The target is an endonuclease from Pseudostreptobacillus hongkongensis, or possibly one domain of it. The site is a largely nonpolar patch of loops and helix, edged with polar side chains.

Target sequence: MNEKCSRCSKIRNEVYDKNSRDKEAQVFYNSRDWKLTRKKVMSKYNYLDLYALKVLGKLVQADVVHHIVEFREDKSKALDVSNLIPLSHQSHNLIHALYDKSKQSKNETIQLLKKLLQM

Starting nanobody: QVQLQESGGGLVQAGGSLRLSCAASGQIKSVDAMGWFRQAPGKEREFVALIVLRNGKKYYADSVQGRFTISRDNAETTVYLQMNSLKPEDTAVYYCAAFTFRPDDEGEPTVYWGQGTQVTVSS

The two are predicted to dock like this:
Amino acid sequence: MNEKCSRCSKIRNEVYDKNSRDKEAQVFYNSRDWKLTRKKVMSKYNYLDLYALKVLGKLVQADVVHHIVEFREDKSKALDVSNLIPLSHQSHNLIHALYDKSKQSKNETIQLLKKLLQM
Amino acid sequence: QVQLQESGGGLVQAGGSLRLSCAASGQIKSVDAMGWFRQAPGKEREFVALIVLRNGKKYYADSVQGRFTISRDNAETTVYLQMNSLKPEDTAVYYCAAFTFRPDDEGEPTVYWGQGTQVTVSS
């Protein structure tokens, strides 16, 4: 008799759900619309890491285009240029740490990033 | 290599104006952006203004927005910082910087720095 472990089932379901969301994100990030939008945003901000420039006082070239409201939170903003900011990997890691710190820190960071785009 | 020569610093009364100049020479075709940073005693160097040479896009720190203007002279790759409505808190050493983008995925860009010029704003 194969015993069905409820903890094993929960872990398996969590891995499946994560893999399904990862696949949806992979499809989006490989899409033509995303690649064109990323290039447009990078060119608009001259490949500059805006967080490094205006917050850290450093000249750093951008590596990625970050979703201010993350893709998994609101897919309707995924191609919205007002939700997209160029960052280096280094700044991107800092921003994620701030998002993970607390809900208040995340909300403050979101407002900061939106302000950087307007400058 | 890129060499930067700054001028225009000095002593000015609050409310006054100064114009800083930075002339770039050397391998100037590789320079993608030029700008100004400043450092007050006991503080970290902070961003002031940047101009992207290809398209003229300008960026300013919040503390100087509306008072300072960055511009360039295309003929000699000279960048200017017009500083109006100066305040005592603008007192700092101002550094010119030139910024060369690297090819894709190649680490940090090269930054060249000038020697700095003192700006002192008296009350």

Numbering runs sequentially along each chain, without an antibody scheme. All structures and outcomes here come from a structural model: plausible predictions, but untested. Each round edits the best design so far, called the reference.

## Round 1

Q: What does V111L do in the binder's CDR3?

A: It gives a better predicted binder and becomes the reference. V111 lies against target L59, whereas the longer leucine only grazes it. Binder F99 also loses contact with target L48, and P109 loosens from target Q61, so the contacts do not explain the gain.

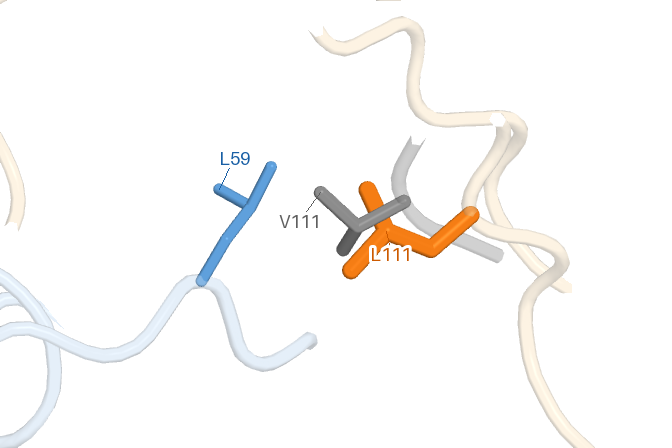
V111L beside target L59, with the old side chain gray, the new one orange and the target blue. These views use one predicted model apiece and draw its polar contacts as dashes; only those that persist from model to model count as bonds in the text.

## Round 2

Q: How does F101S, also in CDR3, fare?

A: Predicted binding is far weaker. The phenylalanine rests against target N46, Y47, L48 and Q61; with serine, the model cannot place the binder reliably. A small polar side chain probably leaves this surface uncovered.

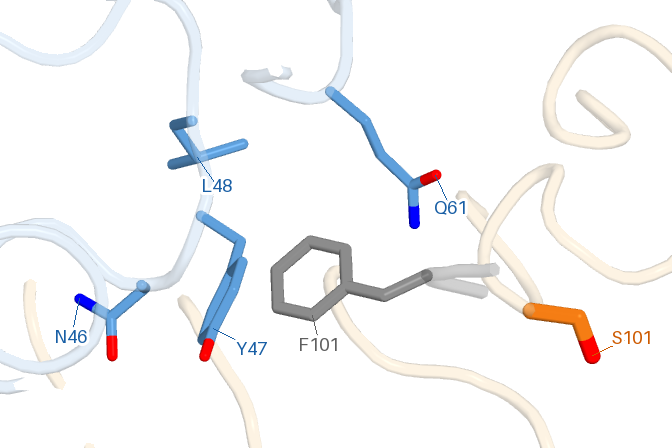
F101S with target N46, Y47, L48 and Q61.

## Round 3

Q: What follows from K57N in CDR2 with F101L and R102K in CDR3?

A: The variant is inferior by the score. Binder position 57 loses its hydrogen bond to the target M119 backbone, and L101 reaches only target L48. K102 keeps the backbone hydrogen bond to target Q61 but lacks arginine's salt bridge with target D63. No edit can be blamed individually.

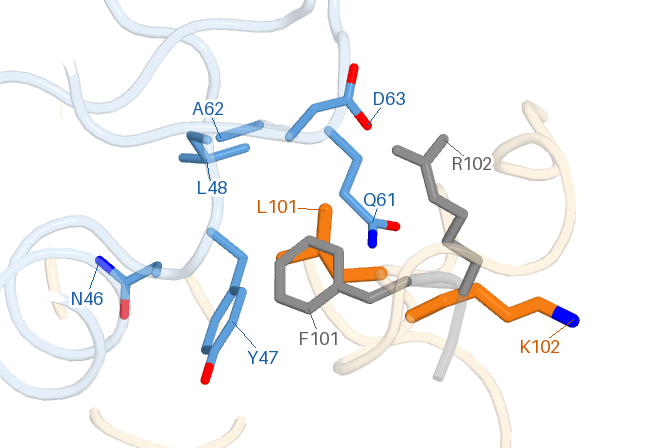
F101L and R102K with target N46, Y47, L48, Q61 and D63.

## Round 4

Q: What about K57Q alone?

A: Predicted binding is essentially unchanged, and the reference stays. Glutamine gives up the hydrogen bond to the target M119 backbone and merely brushes target N46, suggesting that this bond is dispensable.

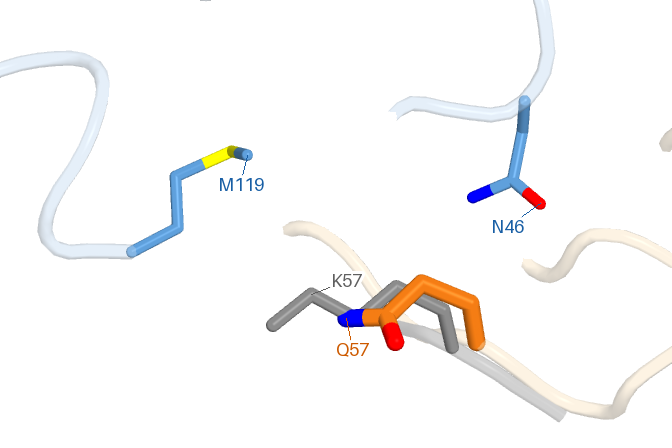
K57Q with target N46 and M119.

## Round 5

Q: How do N55D and Y59E in CDR2 combine with R102L?

A: The design is much less likely to bind, by the model, and has no dependable placement. In the reference, binder N55 and Y59 hydrogen-bond to target N46, and Y59 covers target L48, L50 and L53. A charged glutamate plausibly suits those leucines poorly, though the edits are not separated.

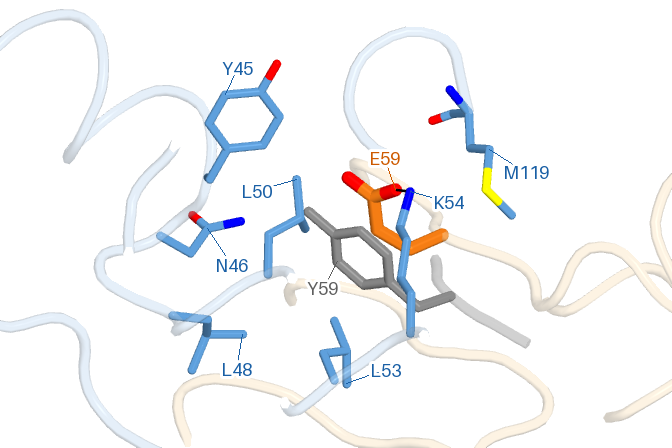
Y59E with target N46, L48, L50 and L53.

## Round 6

Q: What happens with R102N?

A: The score is about level, so the edit is not kept. The salt bridge with target D63 disappears, while the backbone hydrogen bond to target Q61 survives and nearby packing rearranges. The positive charge appears optional.

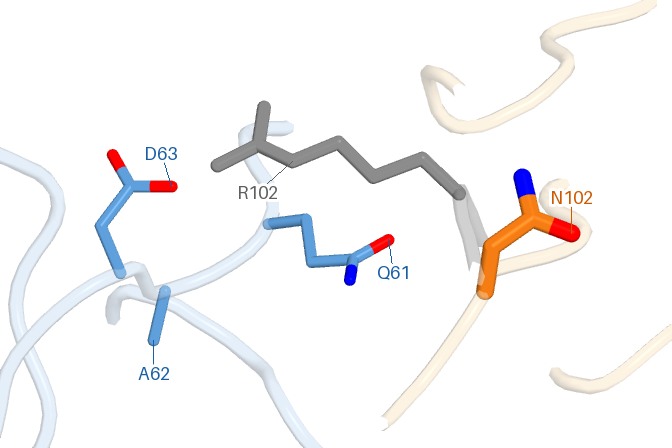
R102N with target Q61, A62 and D63.

## Round 7

Q: What do V52L and N55S in CDR2 do alongside F99M in CDR3?

A: They make a far poorer predicted binder, with no trustworthy bound structure. In the reference, V52 and N55 meet target N46, and F99 touches target L59 and Q61. Changing both bulk and hydrogen bonding around N46 may be responsible, but nothing isolates the cause.

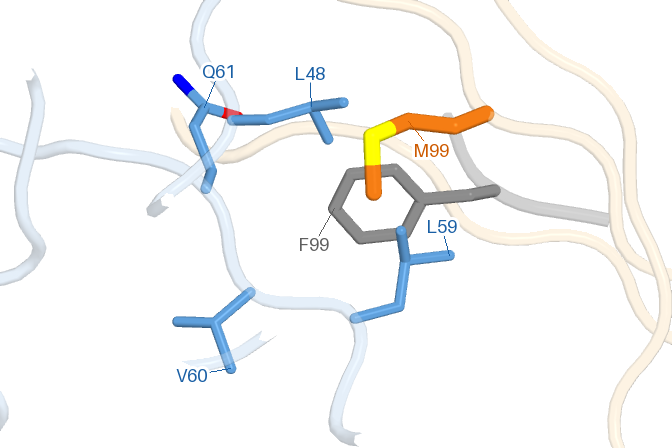
F99M with target L48, L59, V60 and Q61.

## Round 8

Q: What comes of A33M in CDR1 with F101L and P109M in CDR3?

A: Predicted binding is stronger, and all three edits enter the reference. M33 reaches target N46 and L48, where alanine makes no lasting contact. M109 lies along target L59, V60 and Q61, whereas proline only skims Q61. L101 retains target Y47 and Q61, and binder D105 gains a salt bridge with target R38. The long, flexible methionines plausibly fill nonpolar gaps, but the credit belongs to the set.

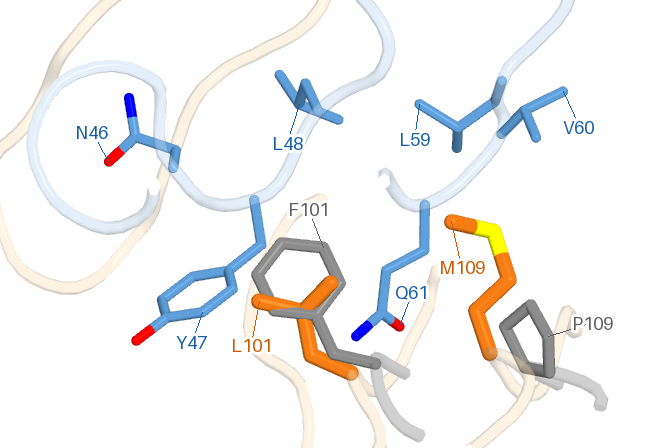
F101L and P109M with target Y47, L59, V60 and Q61.

## Round 9

Q: How does L50Y in CDR2 fare with L101F and G107P in CDR3?

A: The result is far inferior by the score, and its position on the target is uncertain. Binder L50 sits against target L48 and L59, where tyrosine may be too bulky. Proline could also distort CDR3, although G107 has no regular target contact. Phenylalanine at 101 is tolerated in earlier references.

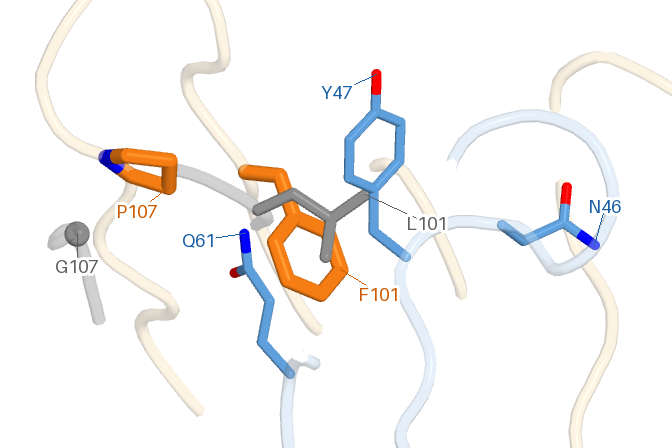
L101F and G107P, laid onto the earlier design's pose, with target N46, Y47 and Q61.

## Round 10

Q: What about Y59G with the CDR3 edits L101P and D104Q?

A: Binding is far less likely, by the model, which settles on no clear arrangement. Glycine removes the side chain that hydrogen-bonds to target N46 and covers target L48 and L53. Proline may bend the loop away from target Y47 and Q61, while binder D104 only grazes Q61 beforehand. Their separate effects are unknown.

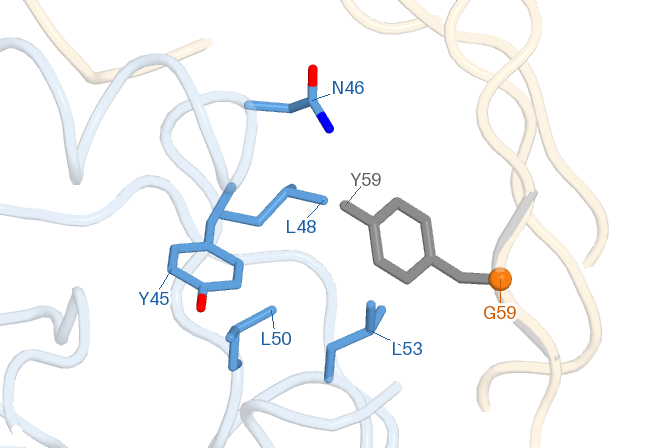
Y59G, laid onto the earlier design's pose, with target N46, L48 and L53.

## Round 11

Q: What does F99G do in CDR3?

A: The design is superior by the score and becomes the reference. Position 99 gives up its contact with target L59, but binder M33 and L111 now lie against that leucine, and binder Y59 reaches target M119. Some other contacts lapse, including M33's with target N46. Removing the ring may let its neighbours settle around target L59.

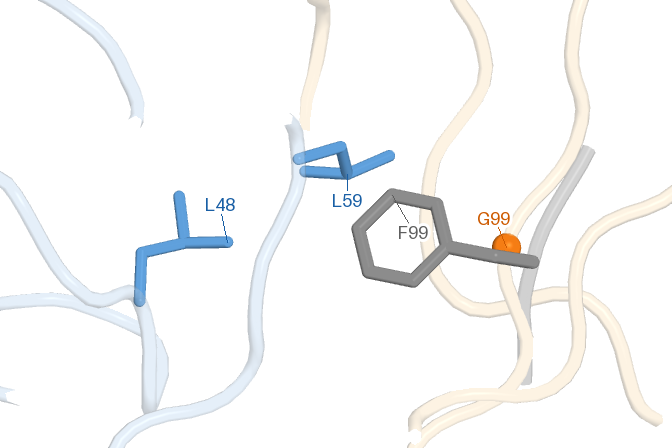
F99G with target L48 and L59.

## Round 12

Q: What is the effect of Y59F in CDR2?

A: Predicted binding is weaker. The ring still covers target L48, L53 and M119, but without the hydroxyl the hydrogen bond to target N46 is gone. Binder K57 also switches from the backbone of target M119 to that of K44. The lost bond to N46 is the likeliest cause.

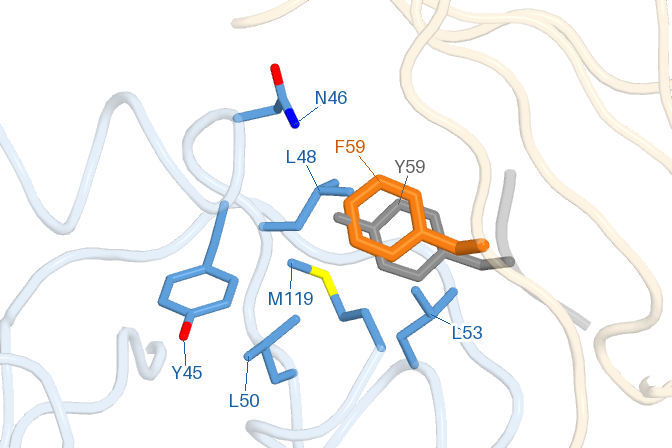
Y59F with target N46, L48, L53 and M119.

## Round 13

Q: How do R54N, K57Q and K58T act together in CDR2?

A: The design is about as likely to bind, by the model, and the reference stands. Position 54 loses faint contact with target S43 and N46, and 58 has no steady partner either way. Q57 hydrogen-bonds to target N46 instead of the M119 backbone. These positive charges seem unnecessary.

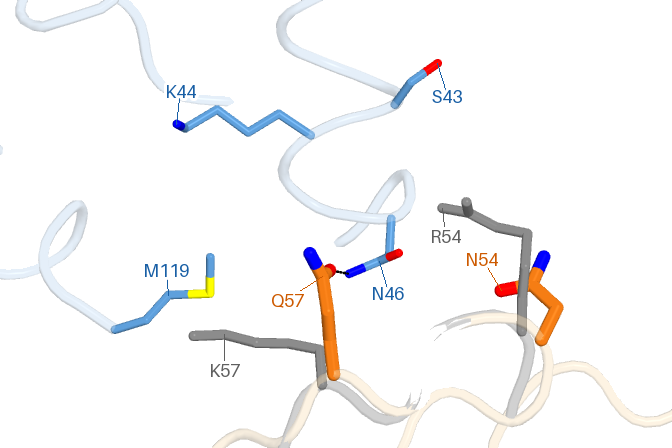
K57Q and R54N with target S43, K44, N46 and M119.

## Round 14

Q: What happens with N55D, L101K and R102T?

A: This is a much poorer predicted binder. It shifts on the target, and although D55 still hydrogen-bonds to target N46, K101 leaves target Y47 and Q61, and T102 loses the backbone bond to Q61. Framework F47 also loses its backbone bond with target G57. A charge at 101 may be unwelcome, though it is not tested alone.

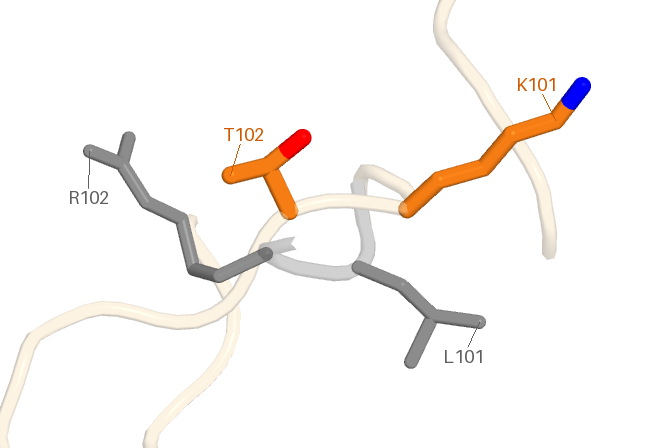
L101K and R102T, with the old binder laid onto the new pose and no target residue near enough to draw.

## Round 15

Q: What does K57Q do by itself in the present reference?

A: Predicted binding hardly moves, and lysine stays. Glutamine exchanges the hydrogen bond to the target M119 backbone for one to target N46, apparently an even trade.

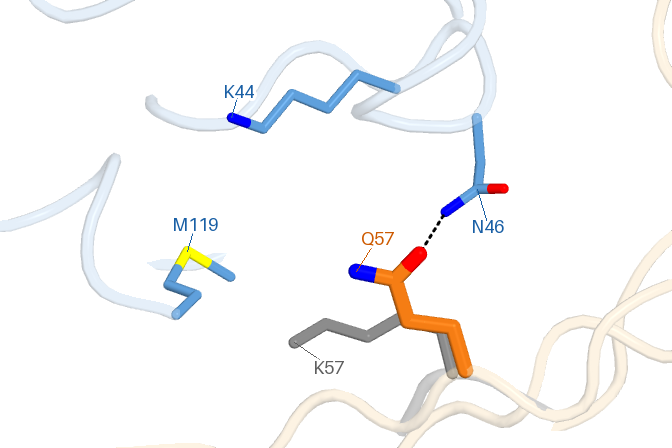
K57Q with target K44, N46 and M119.

## Round 16

Q: What follows from L50I and V52Q in CDR2 with L101T?

A: Predicted binding is much weaker, and the model finds no convincing complex. Isoleucine changes the shape facing target L48 and L59, while polar side chains replace nonpolar ones against target N46, Y47 and Q61. Any of these could spoil the fit.

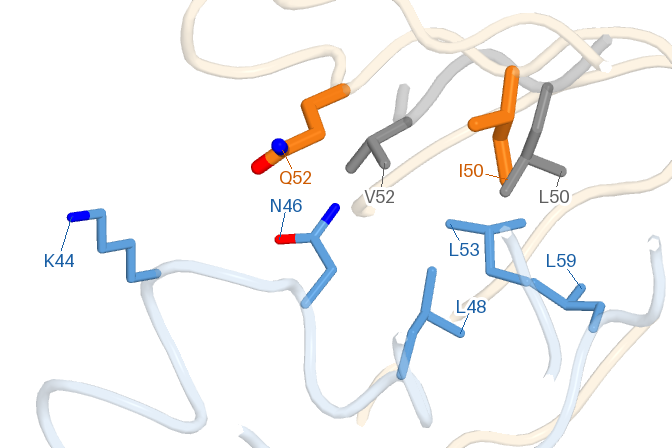
L50I and V52Q with target N46, L48 and L59.

## The final design

The best design comes from round 11 and carries A33M, F99G, F101L, P109M and V111L. It is a far better predicted binder than the start, with a confidently modelled interface.

Final sequence: QVQLQESGGGLVQAGGSLRLSCAASGQIKSVDMMGWFRQAPGKEREFVALIVLRNGKKYYADSVQGRFTISRDNAETTVYLQMNSLKPEDTAVYYCAAGTLRPDDEGEMTLYWGQGTQVTVSS

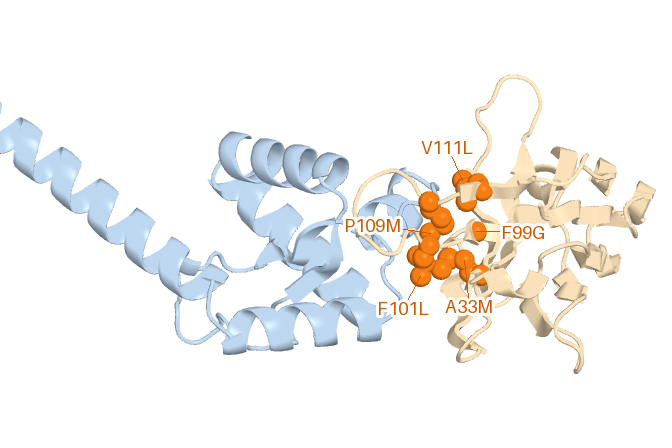
The final complex, with the target pale blue, the binder pale orange and side chains that differ from the start as orange spheres.

## What this target wants

The predictions favor nonpolar cover for target L48 and L59, supplied by binder M33, L50, M109 and L111, with glycine rather than phenylalanine at 99. They favor tyrosine at binder 59, its ring against target L48 and L53 and its hydroxyl bonded to target N46, which binder V52 and N55 also meet. Binder 101 suits a sizeable nonpolar side chain against target Y47 and Q61.

Around this core, binder F47 and R102 make backbone hydrogen bonds to target G57 and Q61, and binder D62 and D105 form salt bridges with target K54 and R38. Positive charges at binder 54, 57, 58 and 102 appear replaceable.

The predictions argue against serine at binder 101 and against removing the Y59 hydroxyl. Other polar residues or proline at 101, and substitutions at 50, 52 and 55, also fare badly, but only in combinations, so that evidence is weaker.